Side-chain changes in a minibinder against an HNH domain-containing protein

The target was an HNH domain-containing protein, with the sequence: MPYGIPQDIEQRIRRRDKNCVYCHKAMIYPCVGDERYNWATIEHFKENGPFYWAKGLKEEDLAICCFSCNSSRGNKGLLIWFKSKYCIDRNINEQTVAEPVKEYIRRIKK

The starting minibinder was: NELLEEAKKYSNKPDSELEQLIKEGQEIIKDFETVEELEDNLEGIEEKFGHLIGPGIAIYIAVVKNKIKELKEQQQ

Folding the sequences together gives this model.
């Protein structure tokens, strides 16, 4: 299990996030075959962690996004990443992202 | 070209499909302007996706490394 996330929690998140939470494109899972940029990858909202369940990673800080978005974001803070050309070109911003992302944004803006 | 030949080390896909994967990788990194940004991206890929590394991710890594090489050559 990647990052130590319990299987039932991972399955719940994958059922919730059928499309990429950022670009809304359909994703491929299991992560096999030829369409690697559309793989359904685990997204950690917090750029500074925790990154492992044993270290305090929580379900509320997790989502599923495509490999393309996850790779583009890298270790950037989410709001900084929204300013990138990648996000601007794809209309990825605070208003267009899926609800789990909006909930995270509300938590960090206090 | 050199990047296509590198991609062939990791995949048996037709050249046209490999070229498309290369172009998609280049589109992902088009915002990265410095070697430092690209090296940070490589480190993050290894941390986040080390469990998924296979032919397709190897092509993305090759794209990033090729851009690093290009930028370093421009600094001469």
């Amino acid at each position: 299990m990647p990052y130590g996330i319990p299987q039932d929690i991972e399955q719940r998140i994958r059922r919730r996030d059928k499309n990429c939470v950022y670009c809304h494109k359909a994703m491929i899972y299991p992560c096999v075959g030829d369409e690697r940029y559309n793989w359904a990858t685990i997204e950690h909202f917090k750029e500074n962690g925790p990154f492992y369940w044993a270290k305090g990673l929580k379900e509320e800080d997790l989502a599923i996004c495509c490999f393309s978005c996850n790779s583009s974001r890298g270790n950037k803070g989410l709001l900084i990443w929204f300013k990138s050309k990648y996000c601007i070109d794809r209309n990825i911003n605070e208003q267009t992202v899926a609800e789990p992302v909006k909930e995270y944004i509300r938590r960090i803006k206090k | 070209n050199e990047l296509l030949e590198e991609a062939k080390k990791y995949s048996n896909k037709p050249d046209s499909e490999l070229e498309q994967l290369i172009k998609e990788g280049q589109e992902i990194i088009k915002d990265f302007e410095t070697v430092e940004e690209l090296e940070d991206n490589l480190e993050g890929i290894e941390e986040k996706f080390g469990h998924l590394i296979g032919p397709g991710i190897a092509i993305y890594i090759a794209v990033v490394k090729n851009k690093i090489k290009e930028l370093k050559e421009q600094q001469q």

None of these binders was made or assayed; all structures and effects on binding are predictions.

The first step was I45->W in the binder's third helix, where the isoleucine rested against target S71. The prediction came out about level, and the working design stayed as it was. The tryptophan reached target F67 and hydrogen-bonded to S71, but these contacts brought no clear benefit.

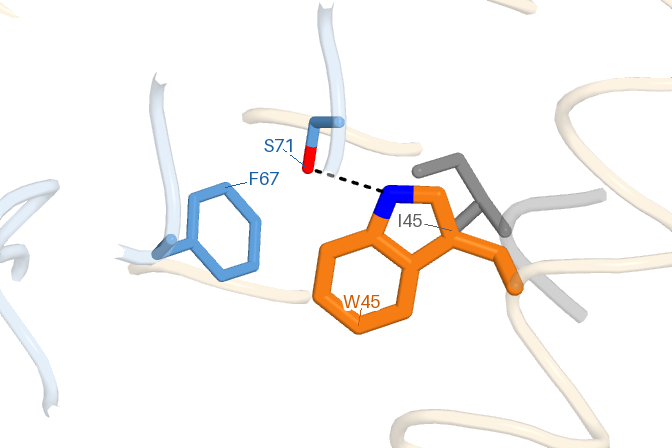
Binder change I45->W, with the old side chain in gray, the new one in orange, and target F67 and S71 in blue. Dashes in these pictures mark polar contacts in a single prediction; a bond that most other predictions lack is treated as absent in the text.

In the fourth helix, I57->L replaced an isoleucine that lay against target W39 and F67. The change was predicted to diminish binding and was dropped. The leucine could not be placed reliably, so no contacts explained the loss.

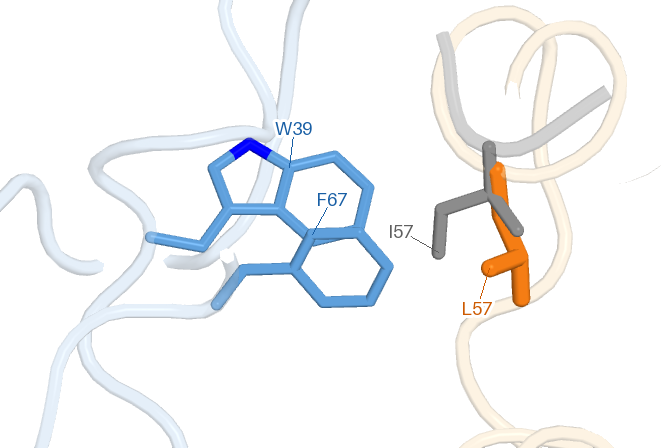
I57->L beside target W39 and F67.

E46->K reversed a charge in the third helix, at a glutamate with no lasting target contact. It came out ahead in the prediction and entered the working design. The lysine had no steady partner either, although binder L21 now touched target E35 and binder K30 touched target K85. The benefit was probably indirect.

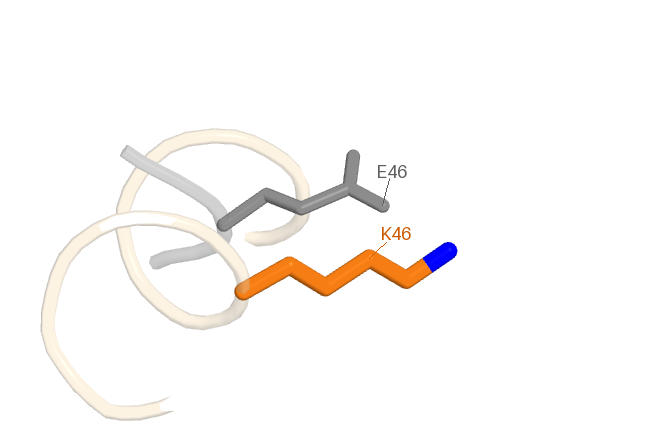
E46->K, with no target residue near enough to be drawn.

Nearby, G44->F replaced a glycine that also lacked a steady partner. Predicted binding received a large boost, and the change was kept. The ring lay against target N70, G74 and N75, probably covering surface that glycine, having no side chain, had left exposed. Replacing glycine may also have steadied the helix.

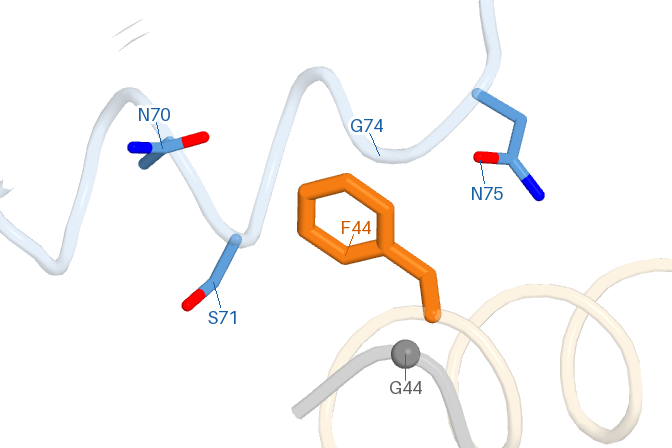
G44->F with target N70, S71, G74 and N75.

F32->Y added a hydroxyl to a binder loop residue that only grazed target S71, S72 and K76. This step came out ahead in the prediction and was carried forward. The tyrosine hydrogen-bonded to the backbone of target S72 and R73 and settled against S72 and K76. The hydroxyl seemed to anchor a loosely seated ring.

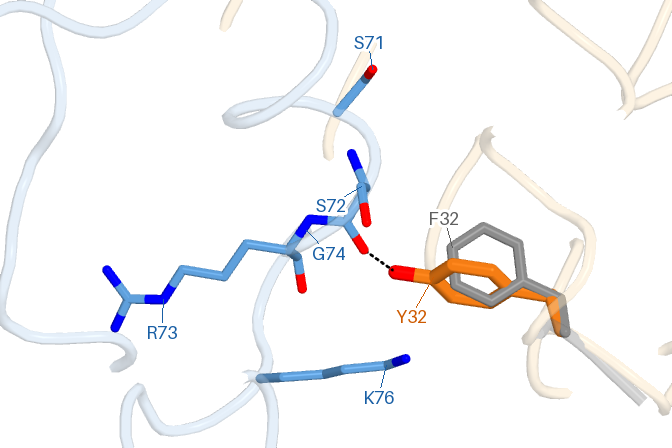
F32->Y with target S71, S72, R73, G74 and K76.

Y60->Q removed a fourth-helix ring that touched target Y37, F67 and S71. It was predicted to boost binding and joined the working design. The glutamine kept the F67 contact and lay along target R36, hydrogen-bonding to it. Binder S11 and K13 gained contacts with target D34 and E35, respectively, while binder L21 and G25 lost theirs with target Y37. A slimmer, neutral hydrogen-bond acceptor may have let this target loop settle more favorably.

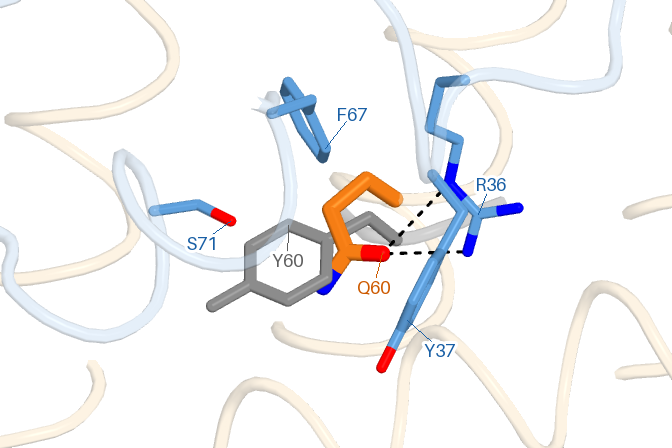
Y60->Q among target R36, Y37, F67 and S71.

In the second helix, L21->I altered a leucine that touched target D34 and E35 and had a backbone hydrogen bond with R36. The variant fell behind in the prediction, so leucine stayed. Isoleucine retained E35 and R36 and gained target Y37, but lost D34. Its earlier branching may have suited the loop less well.

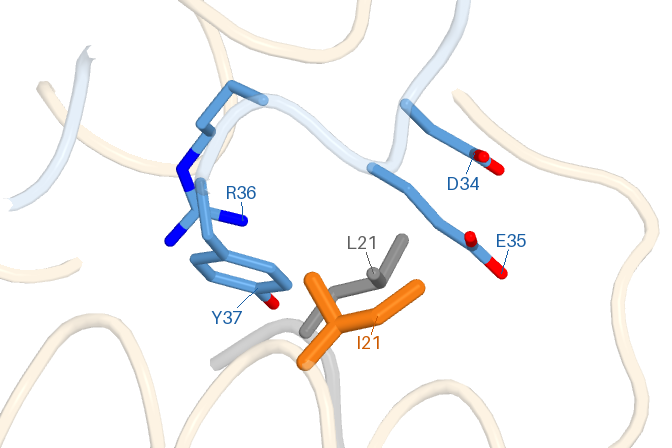
L21->I beside target D34, E35, R36 and Y37.

K48->N shortened a third-helix residue that lay against target Y3 and H44, with a backbone hydrogen bond to the former and a hydrogen bond to the latter. Predicted binding diminished, and the change was set aside. The asparagine bonded only to Y3, apparently being too short to span both partners.

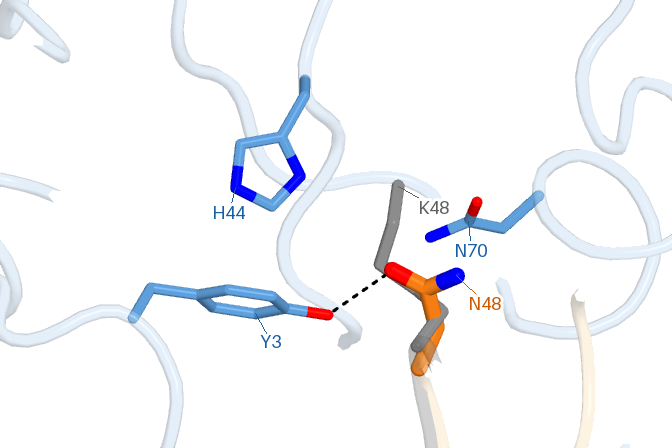
K48->N with target Y3, H44 and N70.

Y32->R exchanged the tyrosine that bonded to the backbone of target S72 and R73 and leaned on S72 and K76. It came out behind the working design in the prediction and was not kept. Arginine held the S72 bond but lost the one to R73, and its positive charge was probably unwelcome beside target K76.

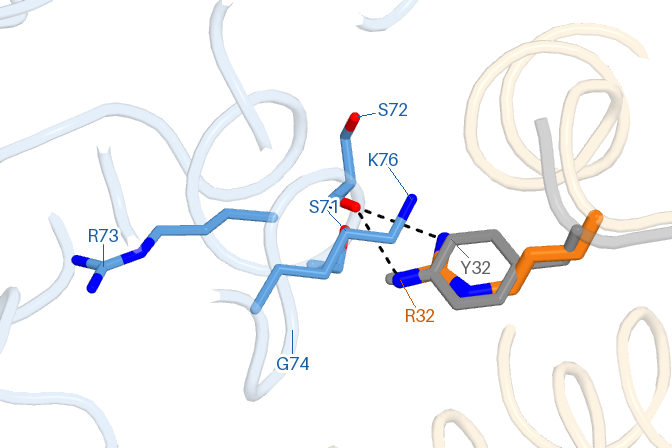
Y32->R near target S72, R73 and K76.

I45->R introduced a charge where the isoleucine by now only brushed target S71. The prediction put it far behind, and it was discarded. The arginine made only glancing contact with target F67 and S71, while binder L21 shifted from target D34 and E35 to Y37. Since tryptophan had been tolerated here, an unpaired charge was a likelier cause than bulk.

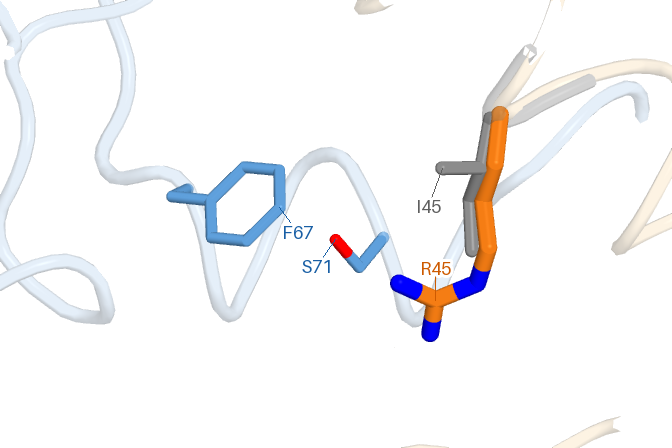
I45->R beside target F67 and S71.

L52->E changed a binder loop leucine that nestled against target C31 and W39. Binding was predicted to diminish sharply, so leucine was retained. The glutamate found no stable contact, and binder H51 lost target P2. A carboxylate, which prefers water, was presumably a poor match for this nonpolar patch.

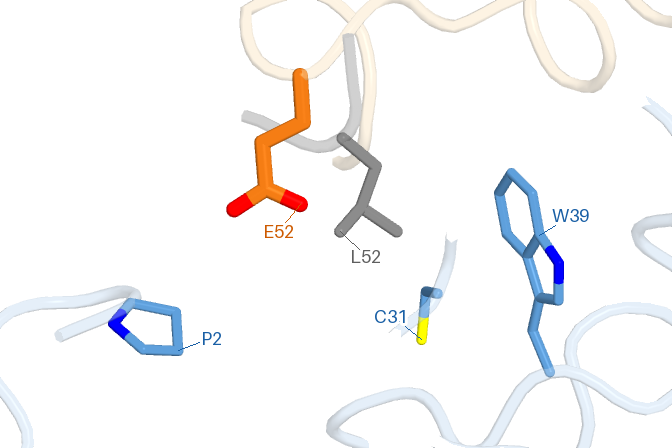
L52->E with target P2, C31 and W39.

Q60->K replaced the glutamine that touched target F67 and R36 and hydrogen-bonded to the arginine. This variant came out far behind in the prediction and was dropped. The lysine kept only F67, and several binder contacts with target D34 and E35 disappeared. Lysine could not accept a hydrogen bond from R36 and probably repelled it.

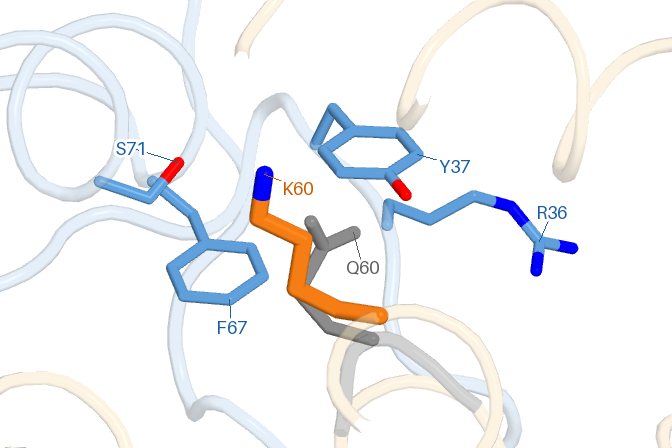
Q60->K among target R36, Y37, F67 and S71.

E27->K reversed a second-helix charge that formed a salt bridge with target R90 but also sat near the like-charged D89. The change was predicted to diminish binding and was left out. The lysine merely skimmed target Y86, and binder K30 lost target K85, Y86 and its salt bridge to D89. Losing these pairings likely outweighed any relief from repulsion.

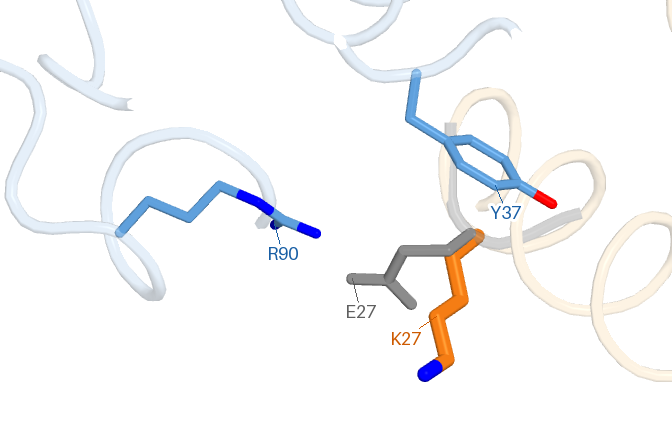
E27->K with target Y37 and R90.

F44->M put a flexible chain in place of the ring then resting on target G74 and N75. It came out behind in the prediction, and phenylalanine remained. Methionine touched both residues and target S71 as well, so its own contacts did not explain the result. A flat ring may have fitted better, and binder K48 also stopped lying against target Y3 and H44.

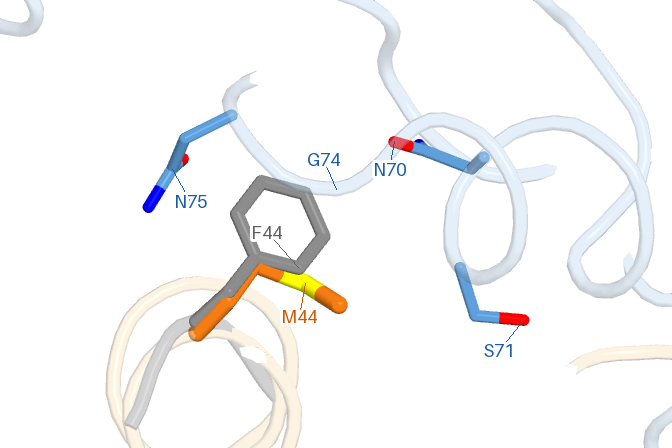
F44->M with target N70, S71, G74 and N75.

H51->E altered a binder loop histidine that sat against target P2 and Y3. Predicted binding diminished, leaving the working design unchanged. The glutamate held no lasting contact, which suggested that the histidine ring was a better partner for these two cyclic side chains.

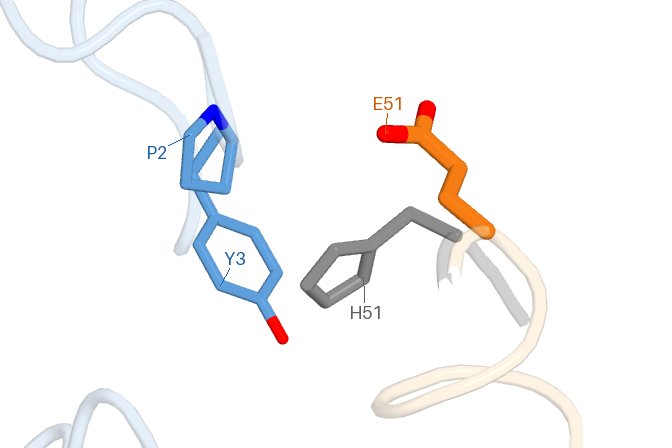
H51->E beside target P2 and Y3.

Y32->E placed an acid where the tyrosine touched target S72 and K76 and bonded to the backbone of S72 and R73. In the prediction it came out behind, so tyrosine stayed. The glutamate formed a salt bridge with target K76 but gave up the backbone bonds. With both charges trailing tyrosine, as phenylalanine had, the position appeared to favor the ring and hydroxyl together.

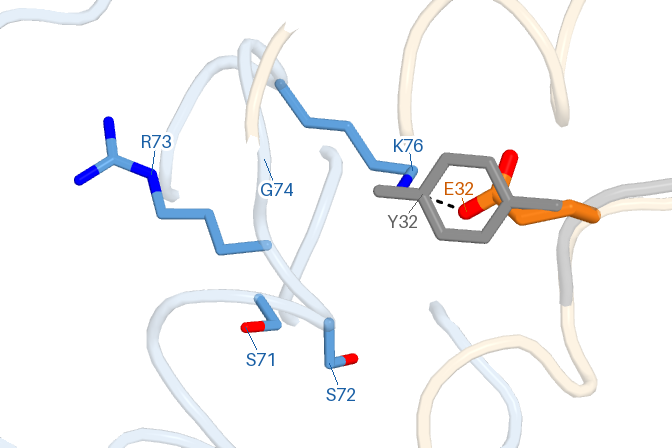
Y32->E near target S72, R73 and K76.

The best design carried E46->K, G44->F, F32->Y and Y60->Q. It came out far ahead of the start in the prediction, with a confidently modelled interface. Its sequence was: NELLEEAKKYSNKPDSELEQLIKEGQEIIKDYETVEELEDNLEFIKEKFGHLIGPGIAIQIAVVKNKIKELKEQQQ

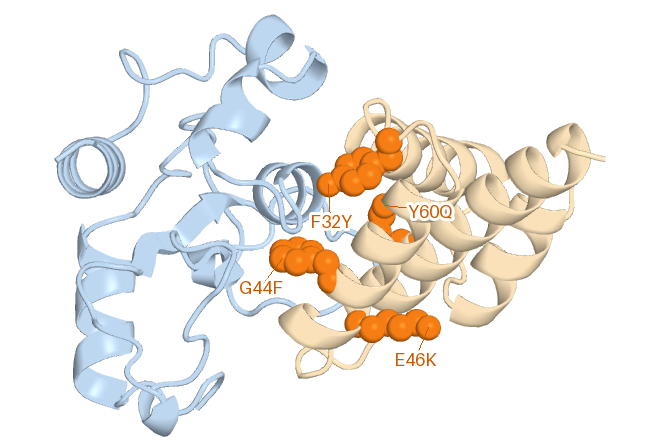
The whole final complex, with the target in pale blue, the binder in pale orange and the side chains that differ from the start as orange spheres.

Against this target, the predictions favored rings along the stretch from S72 to K76: phenylalanine at binder position 44, the largest gain, and tyrosine at 32, able to bond to the target backbone. At binder position 60 they favored a neutral amide facing target R36. They also preferred to retain binder L52 and I57 on the nonpolar surface around target W39, binder H51 and the long K48 beside target Y3, binder L21 at target D34 and E35, and binder E27 opposite target R90. Binder I28 and F49 flanked target F67, and binder D31 bonded to the backbone of target K85 and Y86, but these were never varied.

The changes most worth avoiding, by prediction, were a positive charge at binder position 45 or 60 and an acid at 52. Giving up a well-seated ring at binder position 32, 44 or 51 was also disfavored, even when the replacement offered a salt bridge or an extra contact.